# Tuning a minibinder against a HicB-like antitoxin domain

The target was a protein from Hyphomicrobiales containing a HicB-like antitoxin domain. Its site centered on an exposed strand edge flanked by helices and loops. The starting 69-residue minibinder paired its second strand with that edge and laid its second helix across the neighboring sheet. All structures and binding effects here came from computation rather than experiment.

Target sequence: MNYAIALIHEENGSFGISFPDFPGCISTASTIDEVIAKGGQALALHVEGMMEDGKTLPHLRGVRELRADPEMADWFEDATVAAIGVDLPKRVVRINISIDQGLLERIDRTAKALGQSRSAFLADAAKLHIADN

Starting binder: MSRLEELHELISERLNLSPFERRVLKRALKMLEKNPEFREALEKGEYTIKIERMSGFFGSGFIFSFIPR

A model of the two together, with the target as the first chain:
Amino acid sequence: MNYAIALIHEENGSFGISFPDFPGCISTASTIDEVIAKGGQALALHVEGMMEDGKTLPHLRGVRELRADPEMADWFEDATVAAIGVDLPKRVVRINISIDQGLLERIDRTAKALGQSRSAFLADAAKLHIADN
Amino acid sequence: MSRLEELHELISERLNLSPFERRVLKRALKMLEKNPEFREALEKGEYTIKIERMSGFFGSGFIFSFIPR
Repeated sequence: MNYAIALIHEENGSFGISFPDFPGCISTASTIDEVIAKGGQALALHVEGMMEDGKTLPHLRGVRELRADPEMADWFEDATVAAIGVDLPKRVVRINISIDQGLLERIDRTAKALGQSRSAFLADAAKLHIADN
Repeated sequence: MSRLEELHELISERLNLSPFERRVLKRALKMLEKNPEFREALEKGEYTIKIERMSGFFGSGFIFSFIPR
């Protein structure tokens, strides 16, 4: 889990959240709890889009590093500082496996019915099993 | 009217943003303008925008994501 520094601003009971290291990513909400949750969602979507476009993820700066940036001065004015968790996509690796032919046919049929590739189906199944144990 | 101002107005009207939401969006767009990559992407129309008006248990808001191509 990585953490991005976020800046939260309030006005007239409404909240905005922004991410200095992801300047095109913002969200708003009516409560502090909701703006943090929506900010995390916005950041996840933003990171997903960057990865889909082959962009390099930025260096995640800490509060001291960000405060030292003169272009950030306006952003820090009257801001509440938060650290927002973000899951970075992992590097995909190619593997070879041996599997029963009948089971593979069932996997492929089920994945197709769900609109998934074989790899996506297998990865999802593994994640569920890992989380249960 | 600059490209930035045009984008701000378009998004603000499409999502019916409140005065506060308009200021949050404007601040974000001004930060993008300071970055040459983002400024060039904006001028050339070479970007991806994801915008979503969100209504939920705790009220309404929006998400905005701008990624240069």

Each variant was made from, and compared with, the best design so far, called the template. Residues belong to the binder unless marked as the target's.

## The second helix and the paired strand

The first variant combined L25F and F58M. L25, in the second helix, grazed target I26, while loop residue F58 rested on target E34. Predicted affinity was about the same, so the template stayed. F25 packed against target I26 and M58 still met target E34, suggesting that extra hydrophobic contact alone was not enough.

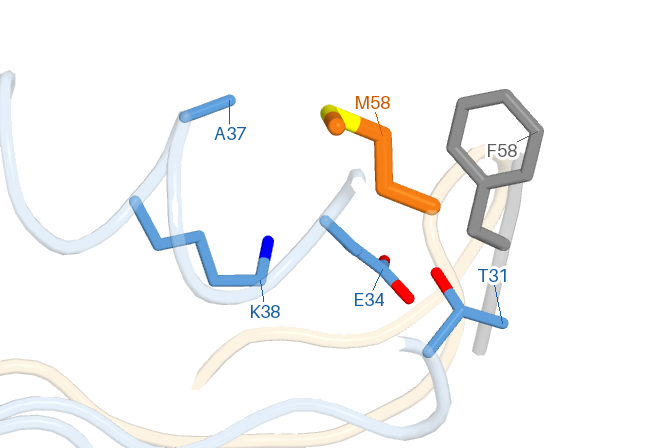
F58M near target E34 and K38, with the old side chain gray, the new one orange and target residues blue. Here and below, any dashes link polar atoms that lie close in one sampled model; a bond that most other predictions lack is treated as absent in the text.

R23S replaced a helix arginine that formed a salt bridge with target E11, and F66Y altered a strand residue whose backbone bonded to target G24. The pair was predicted to bind about as well as the template. S23 hardly reached target E11, so the bridge looked dispensable here, and Y66 kept the backbone bond.

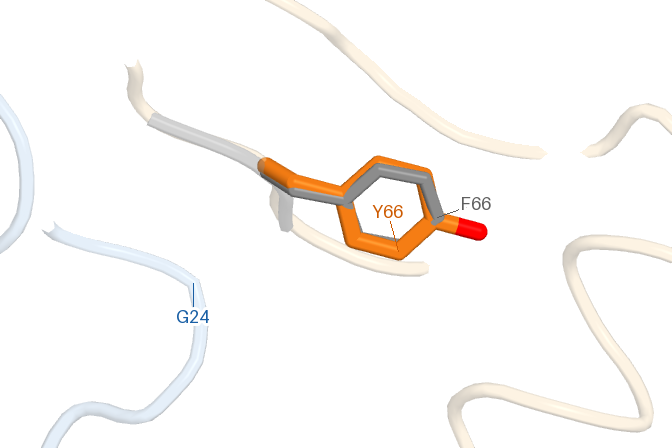
F66Y beside target G24.

Next came F20M with R23I. F20 lay across target E11, S14, F15 and G16, beside the R23 salt bridge. Again, predicted affinity barely moved. M20 touched target N12 instead, while R27 left target W75 to pair with target E11, possibly compensating for the missing arginine.

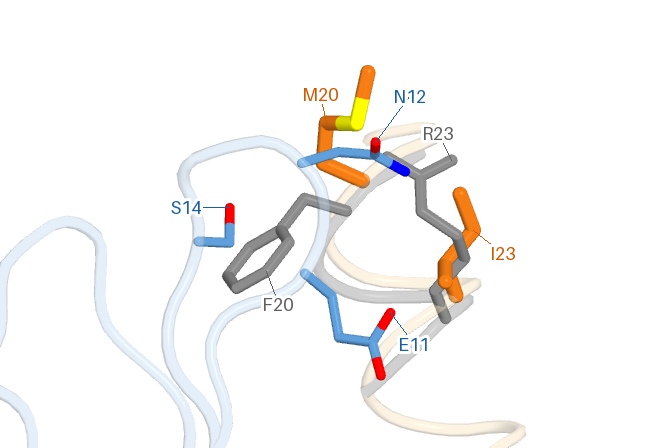
F20M and R23I near target E11, N12 and S14, with the old binder overlaid on the new pose.

L32H was tried together with F66Y. Helix residue L32 sat against target P23 and G24, near the backbone bond made by F66. This variant was predicted to bind worse, and no reliable pose emerged. Since F66Y had been tolerated earlier, the likelier cause was polar histidine at a hydrophobic contact.

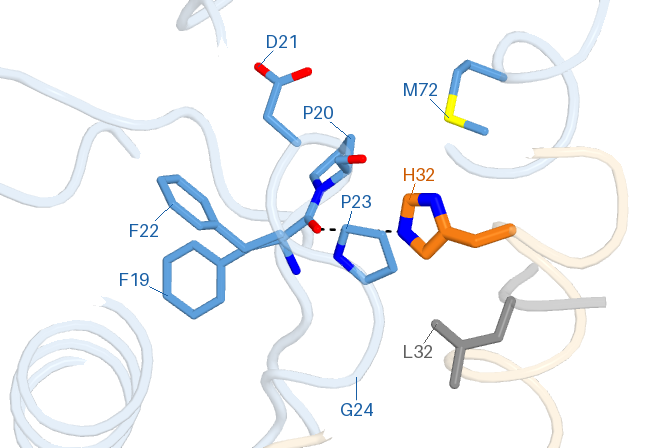
L32H by the target loop containing P23 and G24.

I67A shortened a strand side chain that touched target H46, G49 and M50. Predicted affinity decreased. The complex could not be modelled with confidence, but alanine was probably too small to cover that face of the target helix.

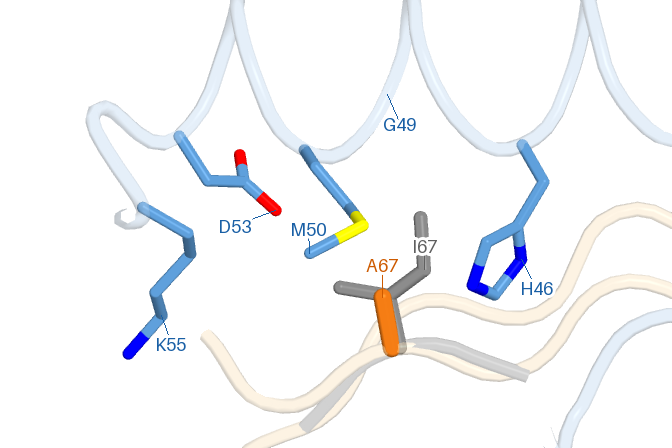
I67A opposite target H46, G49 and M50.

I11V and M31R followed. I11, in the first helix, had no lasting target contact, whereas M31, in the second, touched target P23, M72 and W75. The variant was predicted to bind far more tightly and became the template. R31 lay against target W75, and T48 gained a hydrogen bond to target D53. Arginine can interact favorably with an aromatic ring, but these contacts hardly explained so large a gain, and neither change was tested alone.

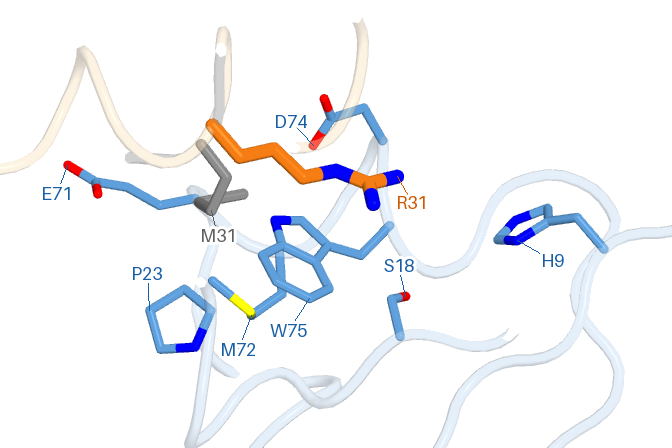
M31R among target P23, M72, D74 and W75.

## Side chains along the binder's sheet

F64Y and S65T changed neighbors in the second strand. F64 packed against target I26 and shared a backbone bond with it, while S65 hydrogen-bonded to target H46. Predicted affinity was far lower. With no trustworthy pose, the cause stayed uncertain, though either the added hydroxyl or the added methyl could have crowded the strand pairing.

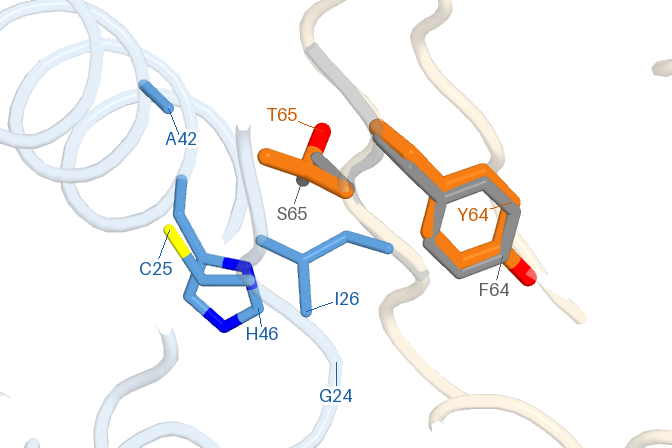
F64Y and S65T near target I26 and H46.

Another variant paired S60N with F64I. S60 only brushed target T28, A29 and S30, while F64 leaned on target I26. Together they were predicted to diminish binding sharply. N60 remained peripheral, and I64 kept its backbone bond, but both I64 and F62 lost their packing on target I26. That suggested a need for the phenylalanine ring, although S60N could have contributed.

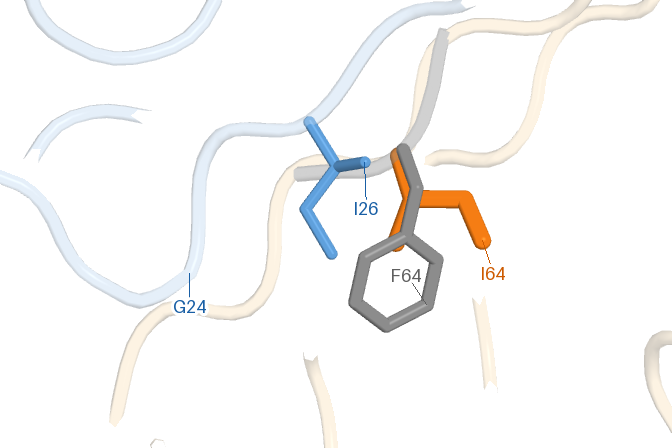
F64I beside target G24 and I26.

R23V and K50Y each replaced a positive charge. R23 paired with target E11, and first-strand K50 paired with target E52 while touching target L45. The result was predicted to bind much more weakly. Y50 still met target L45, but both original salt bridges vanished and F20 shifted, even as R27 picked up target E11. Earlier tolerance at position 23 pointed toward the lost lysine, without proving it.

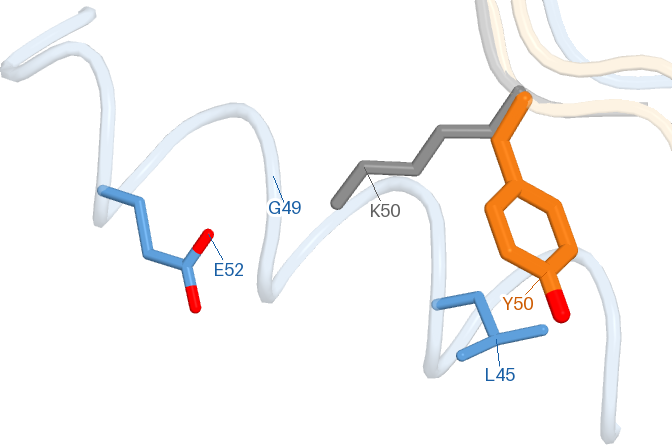
K50Y near target L45, G49 and E52.

F62M came alone. F62 covered target I26 and T28, with backbone hydrogen bonds to target S27 and T28. Predicted affinity increased, making this the new template. M62 preserved those bonds and packed along target S27 and T28, while F20 shifted toward target N12 and V24 reached target E11 and S14. Flexible methionine may have fitted the strand edge more easily than a rigid ring.

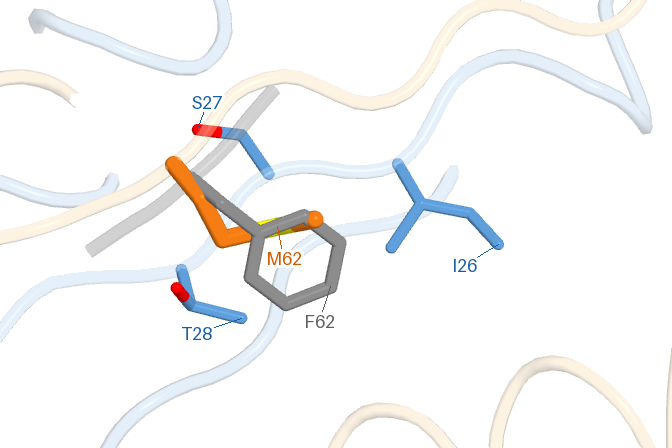
F62M along target I26, S27 and T28.

## The helix face over the target's sheet

L32I changed the branching of the leucine that touched target P23 and G24. It was predicted to bind worse and was set aside. I32 retained target P23 but lost target G24, and the contacts of F20 and V24 rearranged. Side-chain shape apparently mattered here as well as hydrophobicity.

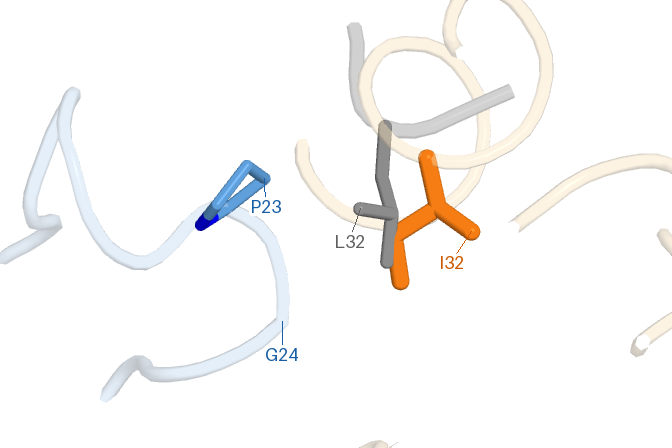
L32I near target P23 and G24, with the old binder overlaid on the new pose.

V24Y was then combined with L32I. V24 touched target E11, S14 and T28, and L32 met target P23 and G24. This pair was predicted to boost binding, and both changes entered the template. Y24 spread over target H9, G16, I17, S18, I26 and W75, hydrogen-bonding to target H9, S18 and the G16 backbone. Because L32I alone had been unfavorable, the tyrosine probably drove the gain, its ring and hydroxyl suiting a partly polar surface.

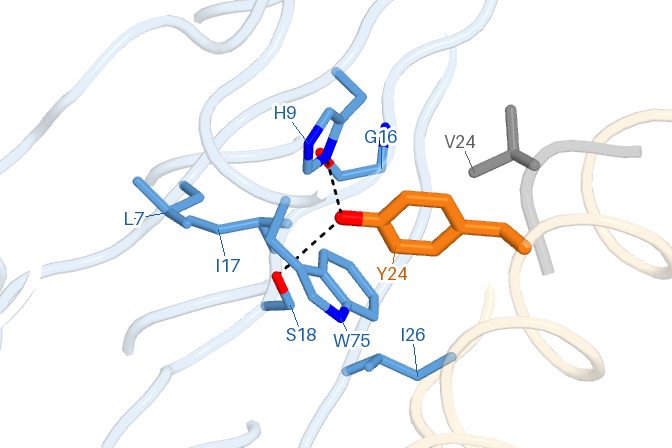
V24Y among target H9, G16, S18, I26 and W75.

E21T and A28L altered the same helix. E21 hydrogen-bonded to target T28, and A28 sat against target I26. Predicted affinity was lower. T21 kept a bond to target T28 and L28 added target G24, but S60 lost its backbone bond to target S30, and M62 its packing on target T28. Either change might have nudged the binder out of its seating.

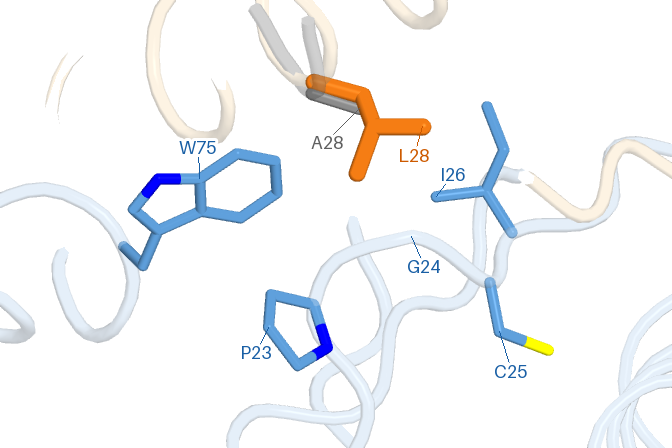
A28L near target G24 and I26.

## Loops and the edges of the site

F58Y added a hydroxyl to a loop residue that skimmed target S30 and E34. Predicted affinity was essentially unchanged, and the template kept F58. Y58 touched target T31, a contact probably too peripheral to matter.

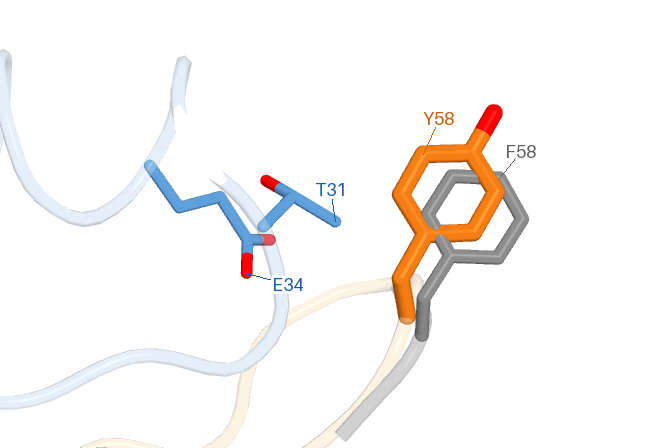
F58Y beside target T31 and E34.

L10R in the first helix and S55E in the first strand replaced residues with no consistent target contact. The variant was predicted to bind much like the template and was not adopted. Neither new charge found a steady partner on the target, which likely explained the indifference.

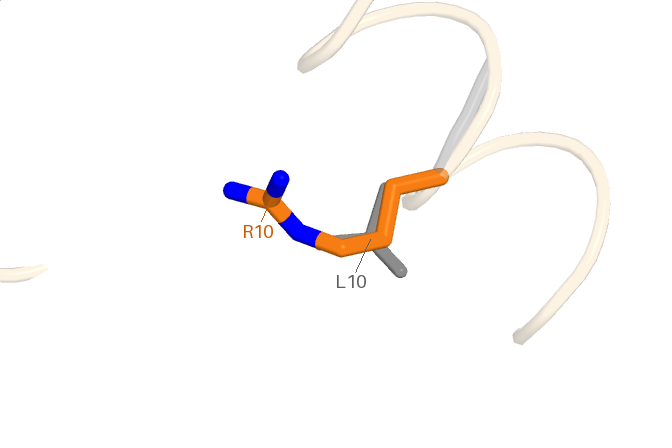
L10R, with no target residue near enough to draw.

E21I swapped out the glutamate that packed against and hydrogen-bonded to target T28. Predicted affinity decreased steeply. I21 still touched that threonine but had no polar group for the bond, while R27 lost its contacts with target H9 and D74. The glutamate seemed to help position the helix.

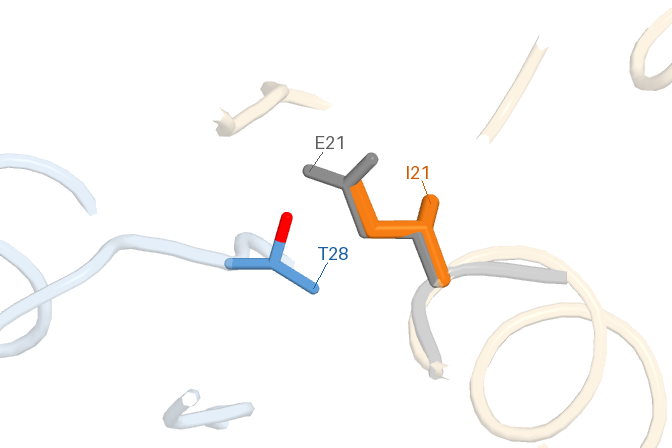
E21I next to target T28.

N16E and N35I changed loop asparagines, neither in steady contact with the target. Predicted affinity was higher, and both were carried forward. E16 remained without a partner, while I35 settled against target P23. Extra hydrophobic cover for the proline was a plausible reason, although the changes were never separated.

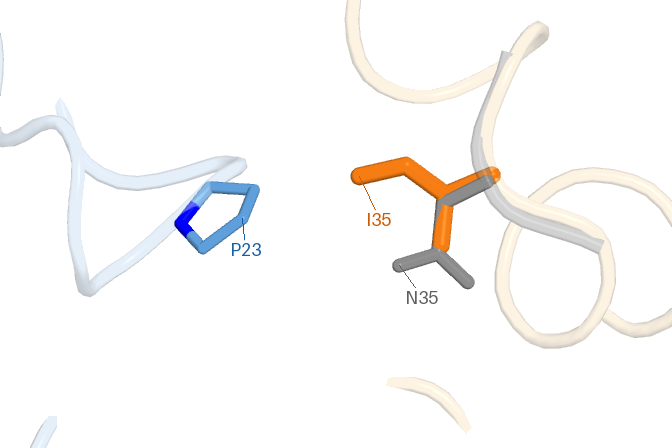
N35I beside target P23.

## The start of the second helix

F20Y and E21W enlarged adjacent residues. F20 covered target E11, S14, F15 and G16, and E21 bonded to target T28. This variant was predicted to bind far worse. Y20 kept only target S14, and W21 lay on target T28 and A29 without the hydrogen bond. Y24 also lost its bond to target H9. Losing the glutamate may have been enough, as with E21I, though added bulk could have contributed.

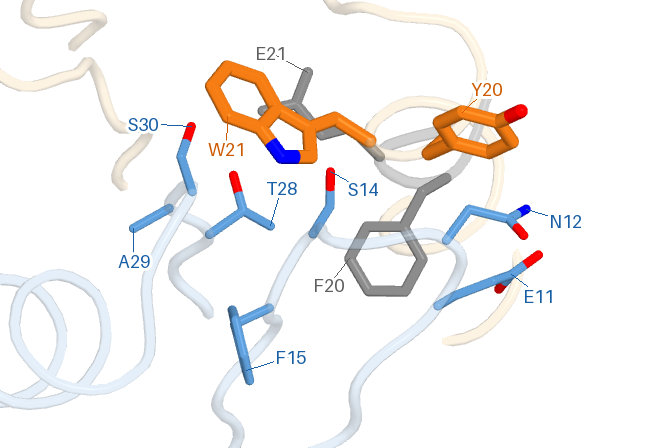
F20Y and E21W near target S14, T28 and A29.

Y24V restored the original valine in place of a tyrosine that hydrogen-bonded to target H9, S18 and the I17 backbone and reached target I26 and W75. The reversion was predicted to bind more weakly. V24 touched only target E11, S14 and T28. This single change supported the inference that tyrosine's reach and hydroxyl were useful here.

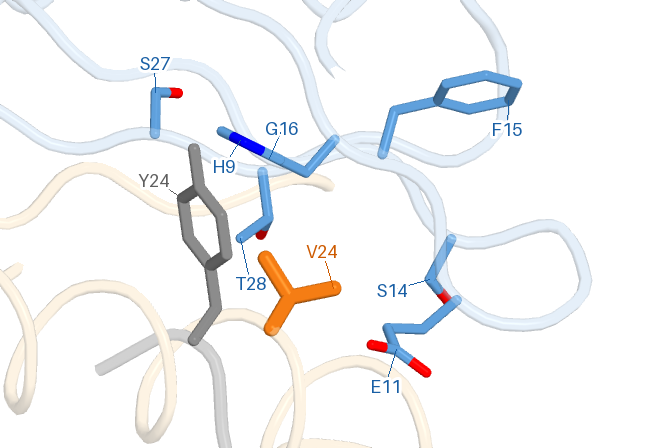
Y24V among target H9, E11, S14 and T28.

## What this target wants from a binder

The best design carried I11V, N16E, V24Y, M31R, L32I, N35I and F62M. It was predicted to bind far better than the starting binder, with a confidently modelled interface.

Final binder: MSRLEELHELVSERLELSPFERRYLKRALKRIEKIPEFREALEKGEYTIKIERMSGFFGSGMIFSFIPR

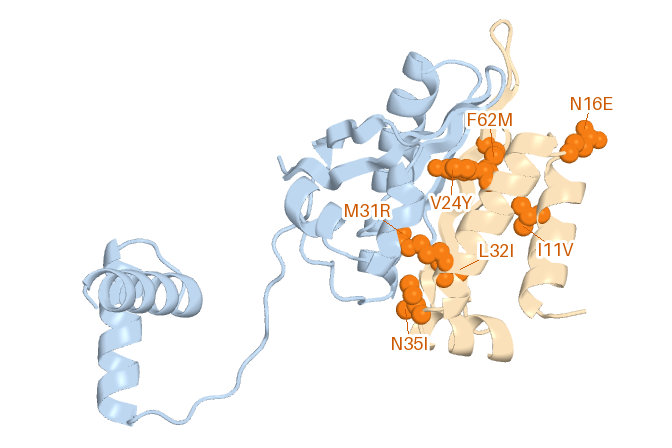
The final complex, with the target pale blue, the binder pale orange and side chains that differ from the start as orange spheres.

The predictions favored a strand paired with target G24, I26 and T28 through the backbones of binder positions 66, 64 and 62. Side chains mattered too: flexible methionine at 62, a sizeable hydrophobic residue at 67, and probably phenylalanine at 64 and lysine at 50.

On the helix, they favored glutamate at 21 for target T28 and tyrosine at 24 for the patch around target H9 and S18. Hydrophobic residues at 32, 35 and 38 surrounded target P23. In the final model, R31 lay against target W75 and bonded to the backbones of target F19 and P20, despite the nearby positive charge of target R61. Its individual contribution remained untested, and I32 was probably just a passenger.

The predictions argued against putting a nonpolar residue at 21 or shrinking 24 or 67. Paired changes also cast suspicion on histidine at 32, leucine at 28 and replacements at 64 and 65. Changes at 10, 55 and 58 made little predicted difference.